# Mutating a nanobody against NusB

The target is NusB, a transcription antitermination protein from Gammaproteobacteria. Its site is mostly helical, with a few charged loop residues.

Target sequence: MVVARRQARRCAVQAIYQWQLTGDEPRIIQEQFKTRDGYRGCDETYFRRLLDGVAEHAEALDTALAPHLDRPPAELDQVERAILRLTGFELLHCVDVPWRAAVNEAVELAKMFGASESHRYINTVLDALARLARPDELGPRRTPPARAAGPALDDAAPVATDTPDEDD

Starting nanobody: QVQLVESGGGLVQAGGSLRLSCAASGFTFAIYIMAWYRQAPGKQRELVAAISPFDPPKYADFVKGRFTISRGNAKNTVYLQMNSLSVEDTAVYYCATRLFVSRSGSYEYWGQGTQVTVSS

Modelled complex:
């Protein structure tokens, strides 16, 4: 599960990069990626969720990221932009993914694919976004006698909060 | 269905020249990094040259100015012009592609290869 989702993120950042440069429909990109080395063993459902979600919400994701950037979203390095959009989508729309896991995986993607020091910039931006998106997860840890999330993480109904989300 | 099809290999005398071609299909060629790798018998596959849509070509040190990588985006084809060939250049030459640089050096798609044999 964790390994399969990590692989899905690796595929997704590349698919988002291709989408940013080409405008190809997500379905076409998803079909191309099925034959790639490393695709076997990826969580295909999560891969599709990430690419489709970013493509659908890209403008809103850029708007949410913009206050935390040192330049306009359109002037970002395209690999950095893809990582920020991927993890921005996770922080804002994937309540089943803890915020620290999302940010840590983004840092690892930046180390793998980005330029030197990209991971520091990525961490700074996404930490700031997480504080707004996930305020309850970042506050002092409460002992939650009642469940904040459903019993099945991947099958949970969308649980959107009206405030920036934190890890539940 | 990504395809990379190499051609232009063969037998050549030492000091000679050969031009390899790699025809690509099934992806947006213009935004991908294209590379040539080679594998001699008993050796690991090694980078020969790479060409990015955004950066100058990169060459392995052993190339020493003898090879030139180029791309024709209109024809979805990458080329490797090989001059001053020596017996040490005998190998199977592979075309490979990836979307952007990774620290692992991994490529996502590979051709089947074309044999280059340099006789003394």
């Amino acid at each position: 599960m964790v390994v399969a989702r990590r692989q899905a993120r690796r595929c997704a950042v590349q698919a988002i990069y291709q989408w940013q440069l080409t405008g190809d429909e997500p379905r076409i990109i998803q079909e191309q990626f099925k034959t790639r080395d490393g695709y076997r063993g990826c969580d295909e459902t999560y891969f599709r969720r990430l690419l489709d979600g970013v493509a659908e919400h890209a403008e809103a994701l850029d708007t949410a990221l913009a206050p935390h950037l040192d330049r306009p979203p359109a002037e970002l390095d395209q690999v950095e932009r893809a990582i920020l959009r991927l993890t921005g989508f996770e922080l804002l729309h994937c309540v089943d993914v803890p915020w620290r896991a999302a940010v840590n995986e983004a840092v690892e993607l930046a180390k793998m694919f980005g330029a030197s020091e990209s991971h520091r910039y990525i961490n700074t931006v996404l930490d700031a976004l997480a504080r707004l998106a996930r305020p309850d997860e970042l506050g002092p840890r409460r002992t939650p006698p009642a469940r904040a999330a459903g019993p099945a993480l991947d099958d949970a109904a969308p649980v959107a909060t009206d405030t920036p989300d934190e890890d539940d | 269905q990504v395809q990379l099809v190499e051609s232009g290999g063969g037998l050549v005398q030492a000091g000679g020249s050969l031009r390899l071609s790699c025809a690509a299909s099934g992806f947006t060629f213009a935004i991908y990094i294209m590379a040539w790798y080679r594998q001699a018998p008993g050796k690991q596959r090694e980078l020969v040259a790479a060409i990015s849509p955004f950066d100058p070509p990169k060459y392995a040190d052993f190339v020493k100015g003898r090879f030139t990588i180029s791309r024709g985006n209109a024809k979805n084809t990458v080329y490797l012009q090989m001059n001053s060939l020596s017996v040490e250049d005998t190998a199977v030459y592979y075309c490979a592609t990836r979307l952007f640089v990774s620290r692992s050096g991994s490529y996502e798609y590979w051709g089947q290869g074309t044999q280059v044999t340099v006789s003394s």

The site spans target residues V13 to D24, Q32 to D37, V79 and K111 to F113. Numbering is sequential along each chain, not by an antibody scheme, and residues belong to the binder unless assigned to the target. All structures and binding effects are computed, not measured, and may be mistaken. Each trial mutates the best design so far, the incumbent.

## Trial 1

Problem: After the Y32R mutation, does predicted binding go down?

Solution: Yes, sharply, so the start remains the incumbent. Y32 in CDR1 hydrogen-bonds to target Q18 and Q32. Flexible, charged arginine may be a poor substitute for the ring, but the variant cannot be placed reliably.

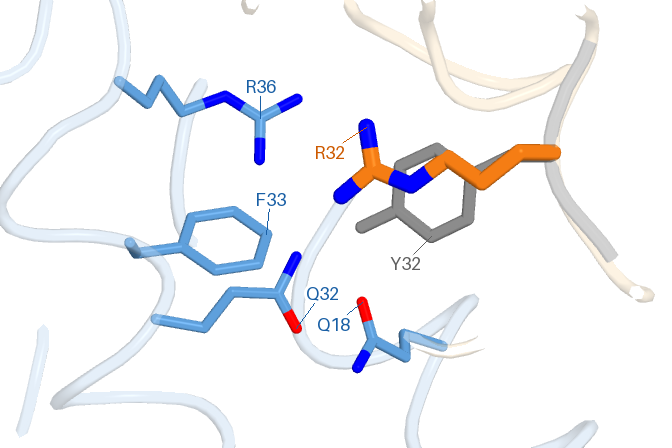
Y32R is overlaid on the earlier pose, with the old side chain gray, the new one orange and target Q18, Q32, F33 and R36 blue. Throughout, dashed lines are the polar contacts of just the one model drawn; a bond that most other predictions lack is treated as absent in the text.

## Trial 2

Problem: Would F54S+E108D give a better predicted binder?

Solution: Yes, a better one, which becomes the incumbent. F54 in CDR2 grazes target Y17 and L21, whereas serine makes no lasting contact. In CDR3, the shorter D108 keeps the salt bridge to target R36 and the backbone hydrogen bond to target D37. The pose shifts, and this trial cannot separate the two mutations.

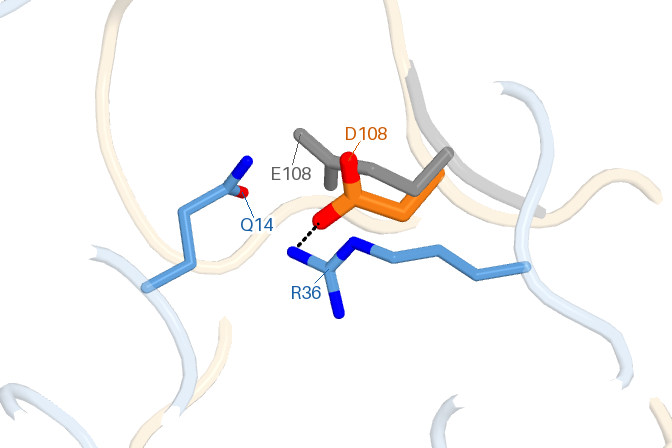
E108D appears beside target Q14 and R36, with the old binder overlaid on the new pose.

## Trial 3

Problem: Is modelled binding impaired by Y109W?

Solution: Not at all; it is enhanced, and W109 carries forward. Both CDR3 rings rest against target T35 and R36. Tyrosine hydrogen-bonds to the backbone of target Q32, while tryptophan bonds to both backbone and side chain of target T35. This grip seems to outweigh Y32 losing its bond to target Q32 as the pose moves.

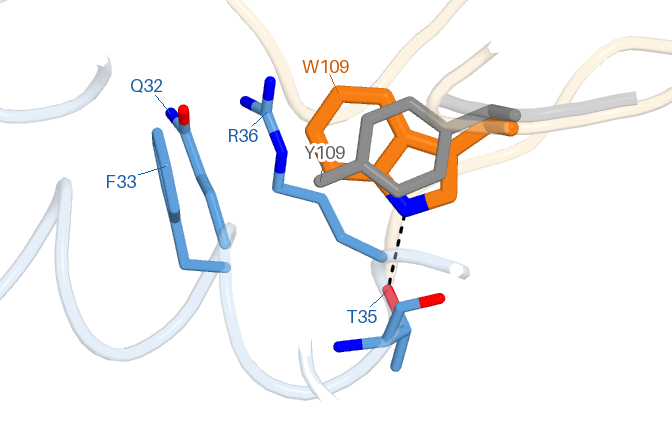
Y109W is shown with target Q32, F33, T35 and R36.

## Trial 4

Problem: What is the verdict on F27N?

Solution: Unfavourable, with much weaker predicted binding, so F27 stays. This CDR1 ring only brushes target Q32, and asparagine's contacts are also light. Despite gains elsewhere, T28, Y32 and W109 lose hydrogen bonds to target D24, R36 and T35, respectively. A hydrophobic residue here may support the loop's shape.

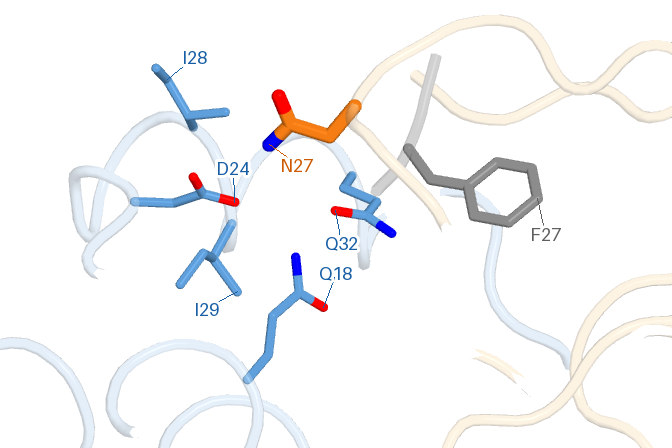
F27N is shown with target Q18, D24, I28 and Q32.

## Trial 5

Problem: What binding outcome is expected for F27S relative to the incumbent?

Solution: Likely severely impaired, and the mutation is dropped. No dependable pose emerges. Losing a faint contact with target Q32 hardly explains that, again suggesting that a small polar residue undermines CDR1.

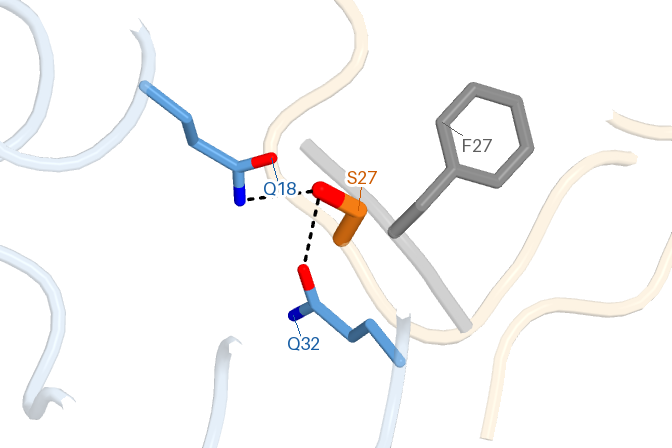
F27S appears beside target Q18 and Q32.

## Trial 6

Problem: After the S102D mutation, does predicted binding go down?

Solution: No, it stays about level, and S102 is retained. Serine in CDR3 lies against target F113. Aspartate also reaches target M112, but its charge gains no salt bridge.

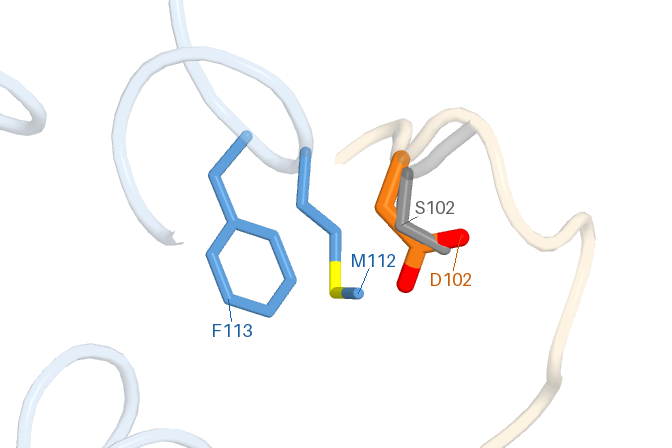
S102D is drawn with target M112 and F113.

## Trial 7

Problem: Would F27L give a better predicted binder?

Solution: No, a roughly equivalent one, so the incumbent stands. Leucine brushes target Q32 as phenylalanine does. V2, G26 and W109 gain contacts, while Y32 loses its bond to target R36. Alongside asparagine and serine, this suggests that position 27 needs hydrophobic bulk, aromatic or not.

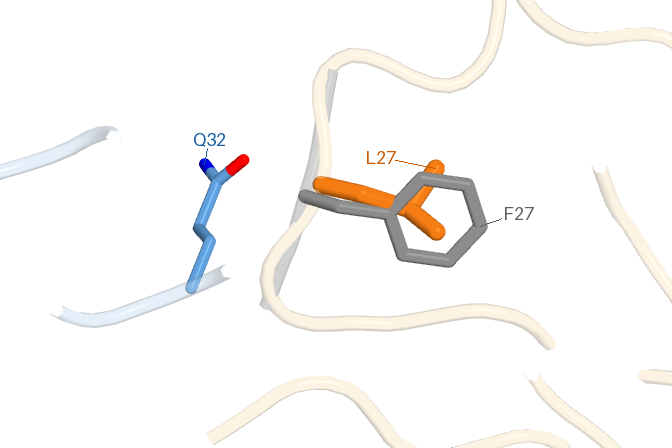
F27L appears beside target Q32.

## Trial 8

Problem: Is modelled binding impaired by F100W?

Solution: Yes, greatly, and the mutation is discarded. F100 in CDR3 nestles among target Q14, Y17, V79 and F113, whereas tryptophan merely grazes Y17. Y32 and R103 also lose hydrogen bonds to target R36 and M112, respectively. The double ring is probably too large for this pocket.

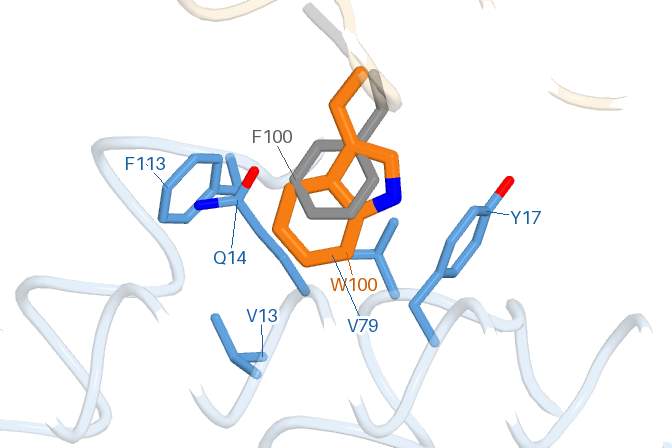
F100W is shown with target Q14, Y17, V79 and F113.

## Trial 9

Problem: What is the verdict on Y32F+R103D?

Solution: Unfavourable, with far weaker predicted binding; neither is kept. Y32 hydrogen-bonds to target Q18 and R36, and phenylalanine lacks its hydroxyl. R103 in CDR3 bonds to the target backbone at M112 and G114, and aspartate shortens the side chain and reverses its charge. The new pose is uncertain, and either mutation could be responsible.

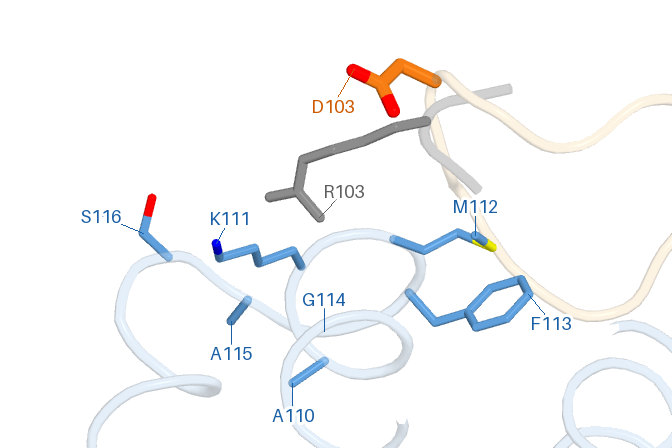
R103D is drawn with target A110 through S116.

## Trial 10

Problem: What binding outcome is expected for S106I relative to the incumbent?

Solution: Likely impaired, so S106 stays. Neither residue at this CDR3 position touches the target consistently, so contacts do not explain the loss.

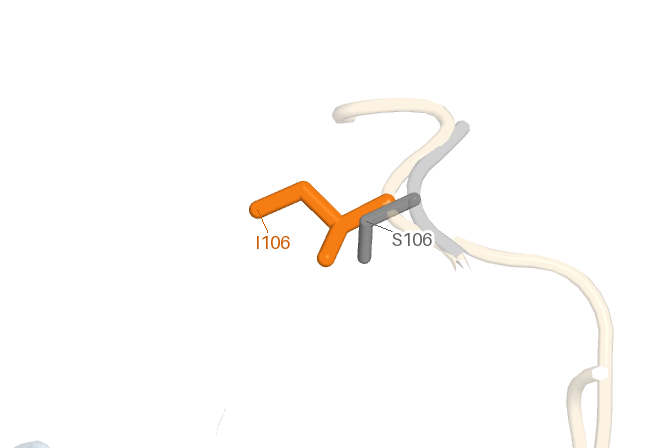
S106I is shown with no target residue near enough to draw.

## Trial 11

Problem: After the F100M mutation, does predicted binding go down?

Solution: No, it rises sharply instead, and M100 joins the incumbent. Methionine meets the same target residues as phenylalanine: Q14, Y17, V79 and F113. Contacts alone therefore do not explain the gain. Its flexible hydrophobic chain may fit the pocket more closely than either aromatic residue.

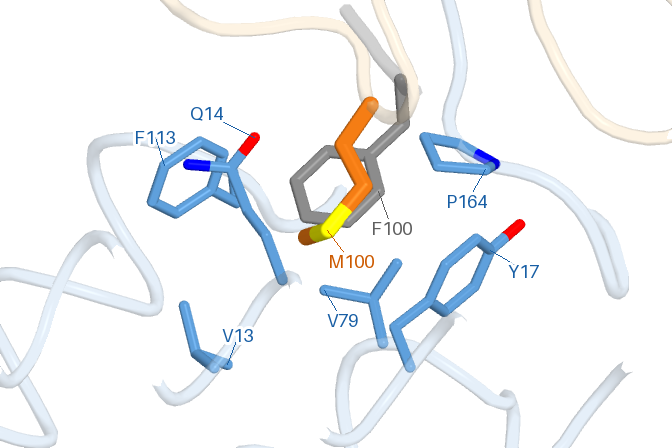
F100M is shown with target Q14, Y17, V79 and F113.

## Trial 12

Problem: Would I31R+I33F give a better predicted binder?

Solution: No, a much worse one, and both CDR1 mutations are dropped. I31 sits against target Q18, L21 and T22; arginine trades that packing for a hydrogen bond to the backbone of L21. Binder position 33 makes no stable contact either way. The pose shifts, adding some contacts but breaking others, including T28's bond to target D24. Lost packing is a plausible cause, though I33F may contribute.

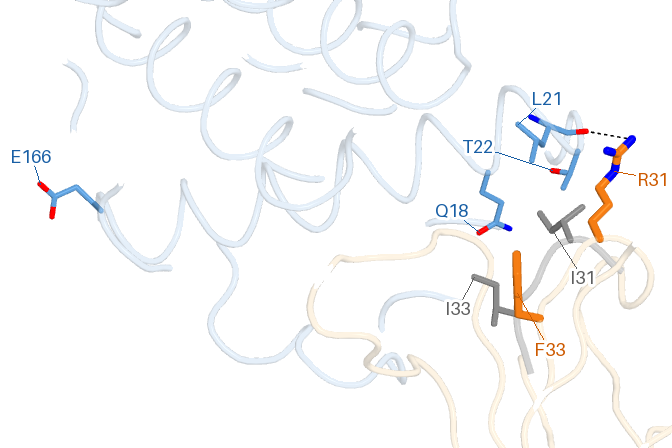
I31R+I33F is drawn with target Q18, L21, T22 and E166.

## Trial 13

Problem: Is modelled binding impaired by R103N?

Solution: No, it is essentially preserved, and R103 remains. Asparagine gives up contact with target K111 but keeps the packing and backbone-to-backbone hydrogen bond with target M112. That bond needs no particular side chain, which may explain the tolerance.

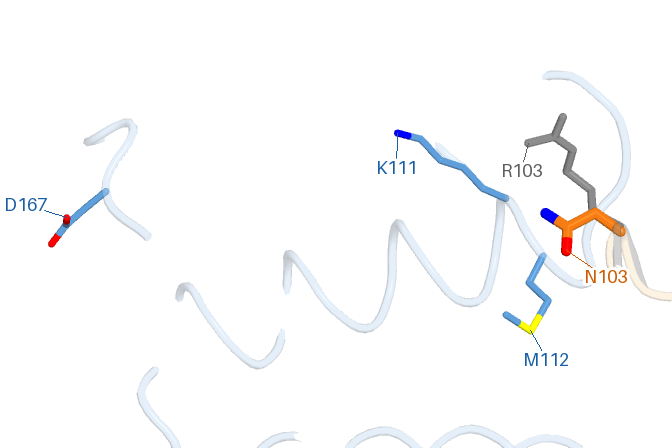
R103N appears with target K111, M112 and D167.

## Trial 14

Problem: What is the verdict on A50H?

Solution: Neutral. Predicted binding is about unchanged, and A50 stays. Neither residue at this CDR2 position steadily engages the target.

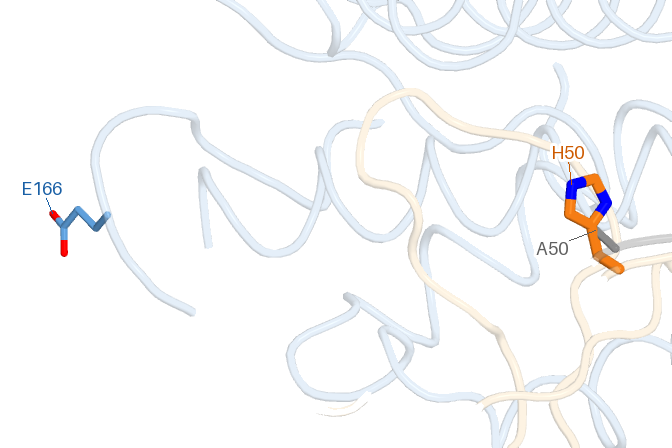
A50H is shown with target E166.

## Trial 15

Problem: What binding outcome is expected for D108E relative to the incumbent?

Solution: Likely comparable, so D108 is retained. Both acids form the salt bridge with target R36 and the backbone bond with target D37. This reversal hints that F54S drives the gain in trial 2, although the surrounding design now differs.

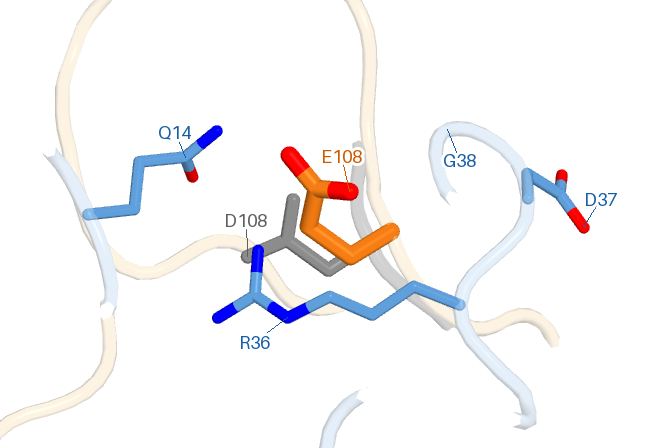
D108E is drawn with target Q14, R36, D37 and G38.

## Trial 16

Problem: After the W109H mutation, does predicted binding go down?

Solution: Yes, steeply, so W109 stays. Tryptophan covers target Q32, T35 and R36 and hydrogen-bonds to T35, while histidine only skims T35. I31 also loses target L21, and Y32 its bond to target Q18. The smaller ring probably cannot span this surface.

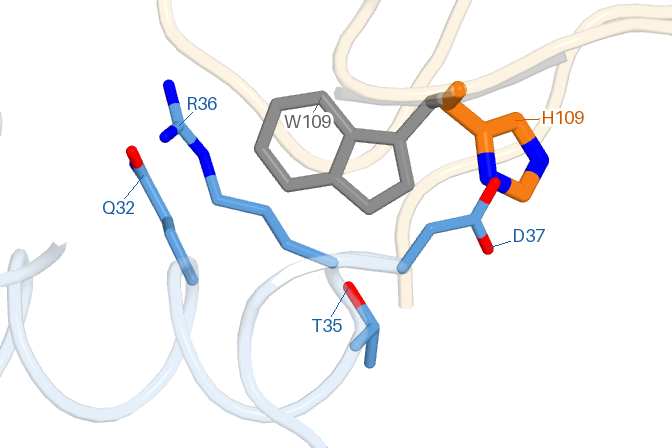
W109H is shown with target Q32, T35, R36 and D37.

## What the target wants

The best design carries F54S+F100M+E108D+Y109W. Its interface is confidently modelled, and its predicted binding is far better than the start's.

Final sequence: QVQLVESGGGLVQAGGSLRLSCAASGFTFAIYIMAWYRQAPGKQRELVAAISPSDPPKYADFVKGRFTISRGNAKNTVYLQMNSLSVEDTAVYYCATRLMVSRSGSYDWWGQGTQVTVSS

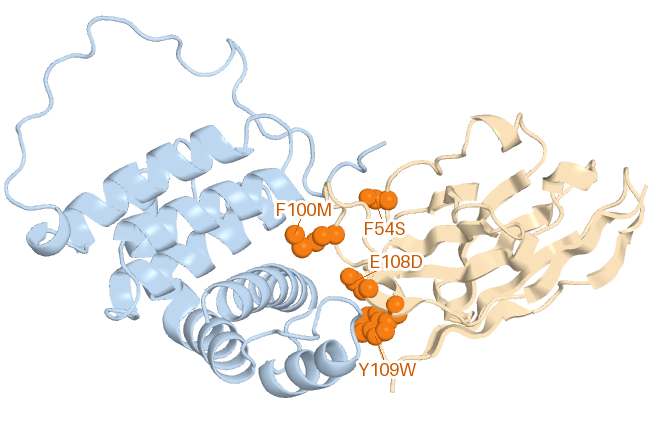
The final complex shows the target in pale blue and the binder in pale orange, with side chains that differ from the start as orange spheres.

The predictions favour two CDR3 anchors: flexible, hydrophobic methionine at 100, among target Q14, Y17, V79 and F113, and broad tryptophan at 109, across target Q32, T35 and R36. Either acid at 108 pairs with target R36, and either arginine or asparagine at 103 maintains the backbone bond to target M112.

In CDR1, they favour hydrophobic bulk at 27, hydrogen-bonding tyrosine at 32 and, less certainly, isoleucine at 31. T28 and CDR3's L99 also contact the target but are untested.

They disfavour small polar residues at 27, arginine at 32, tryptophan at 100, isoleucine at 106 and histidine at 109, along with the pairs Y32F+R103D and I31R+I33F.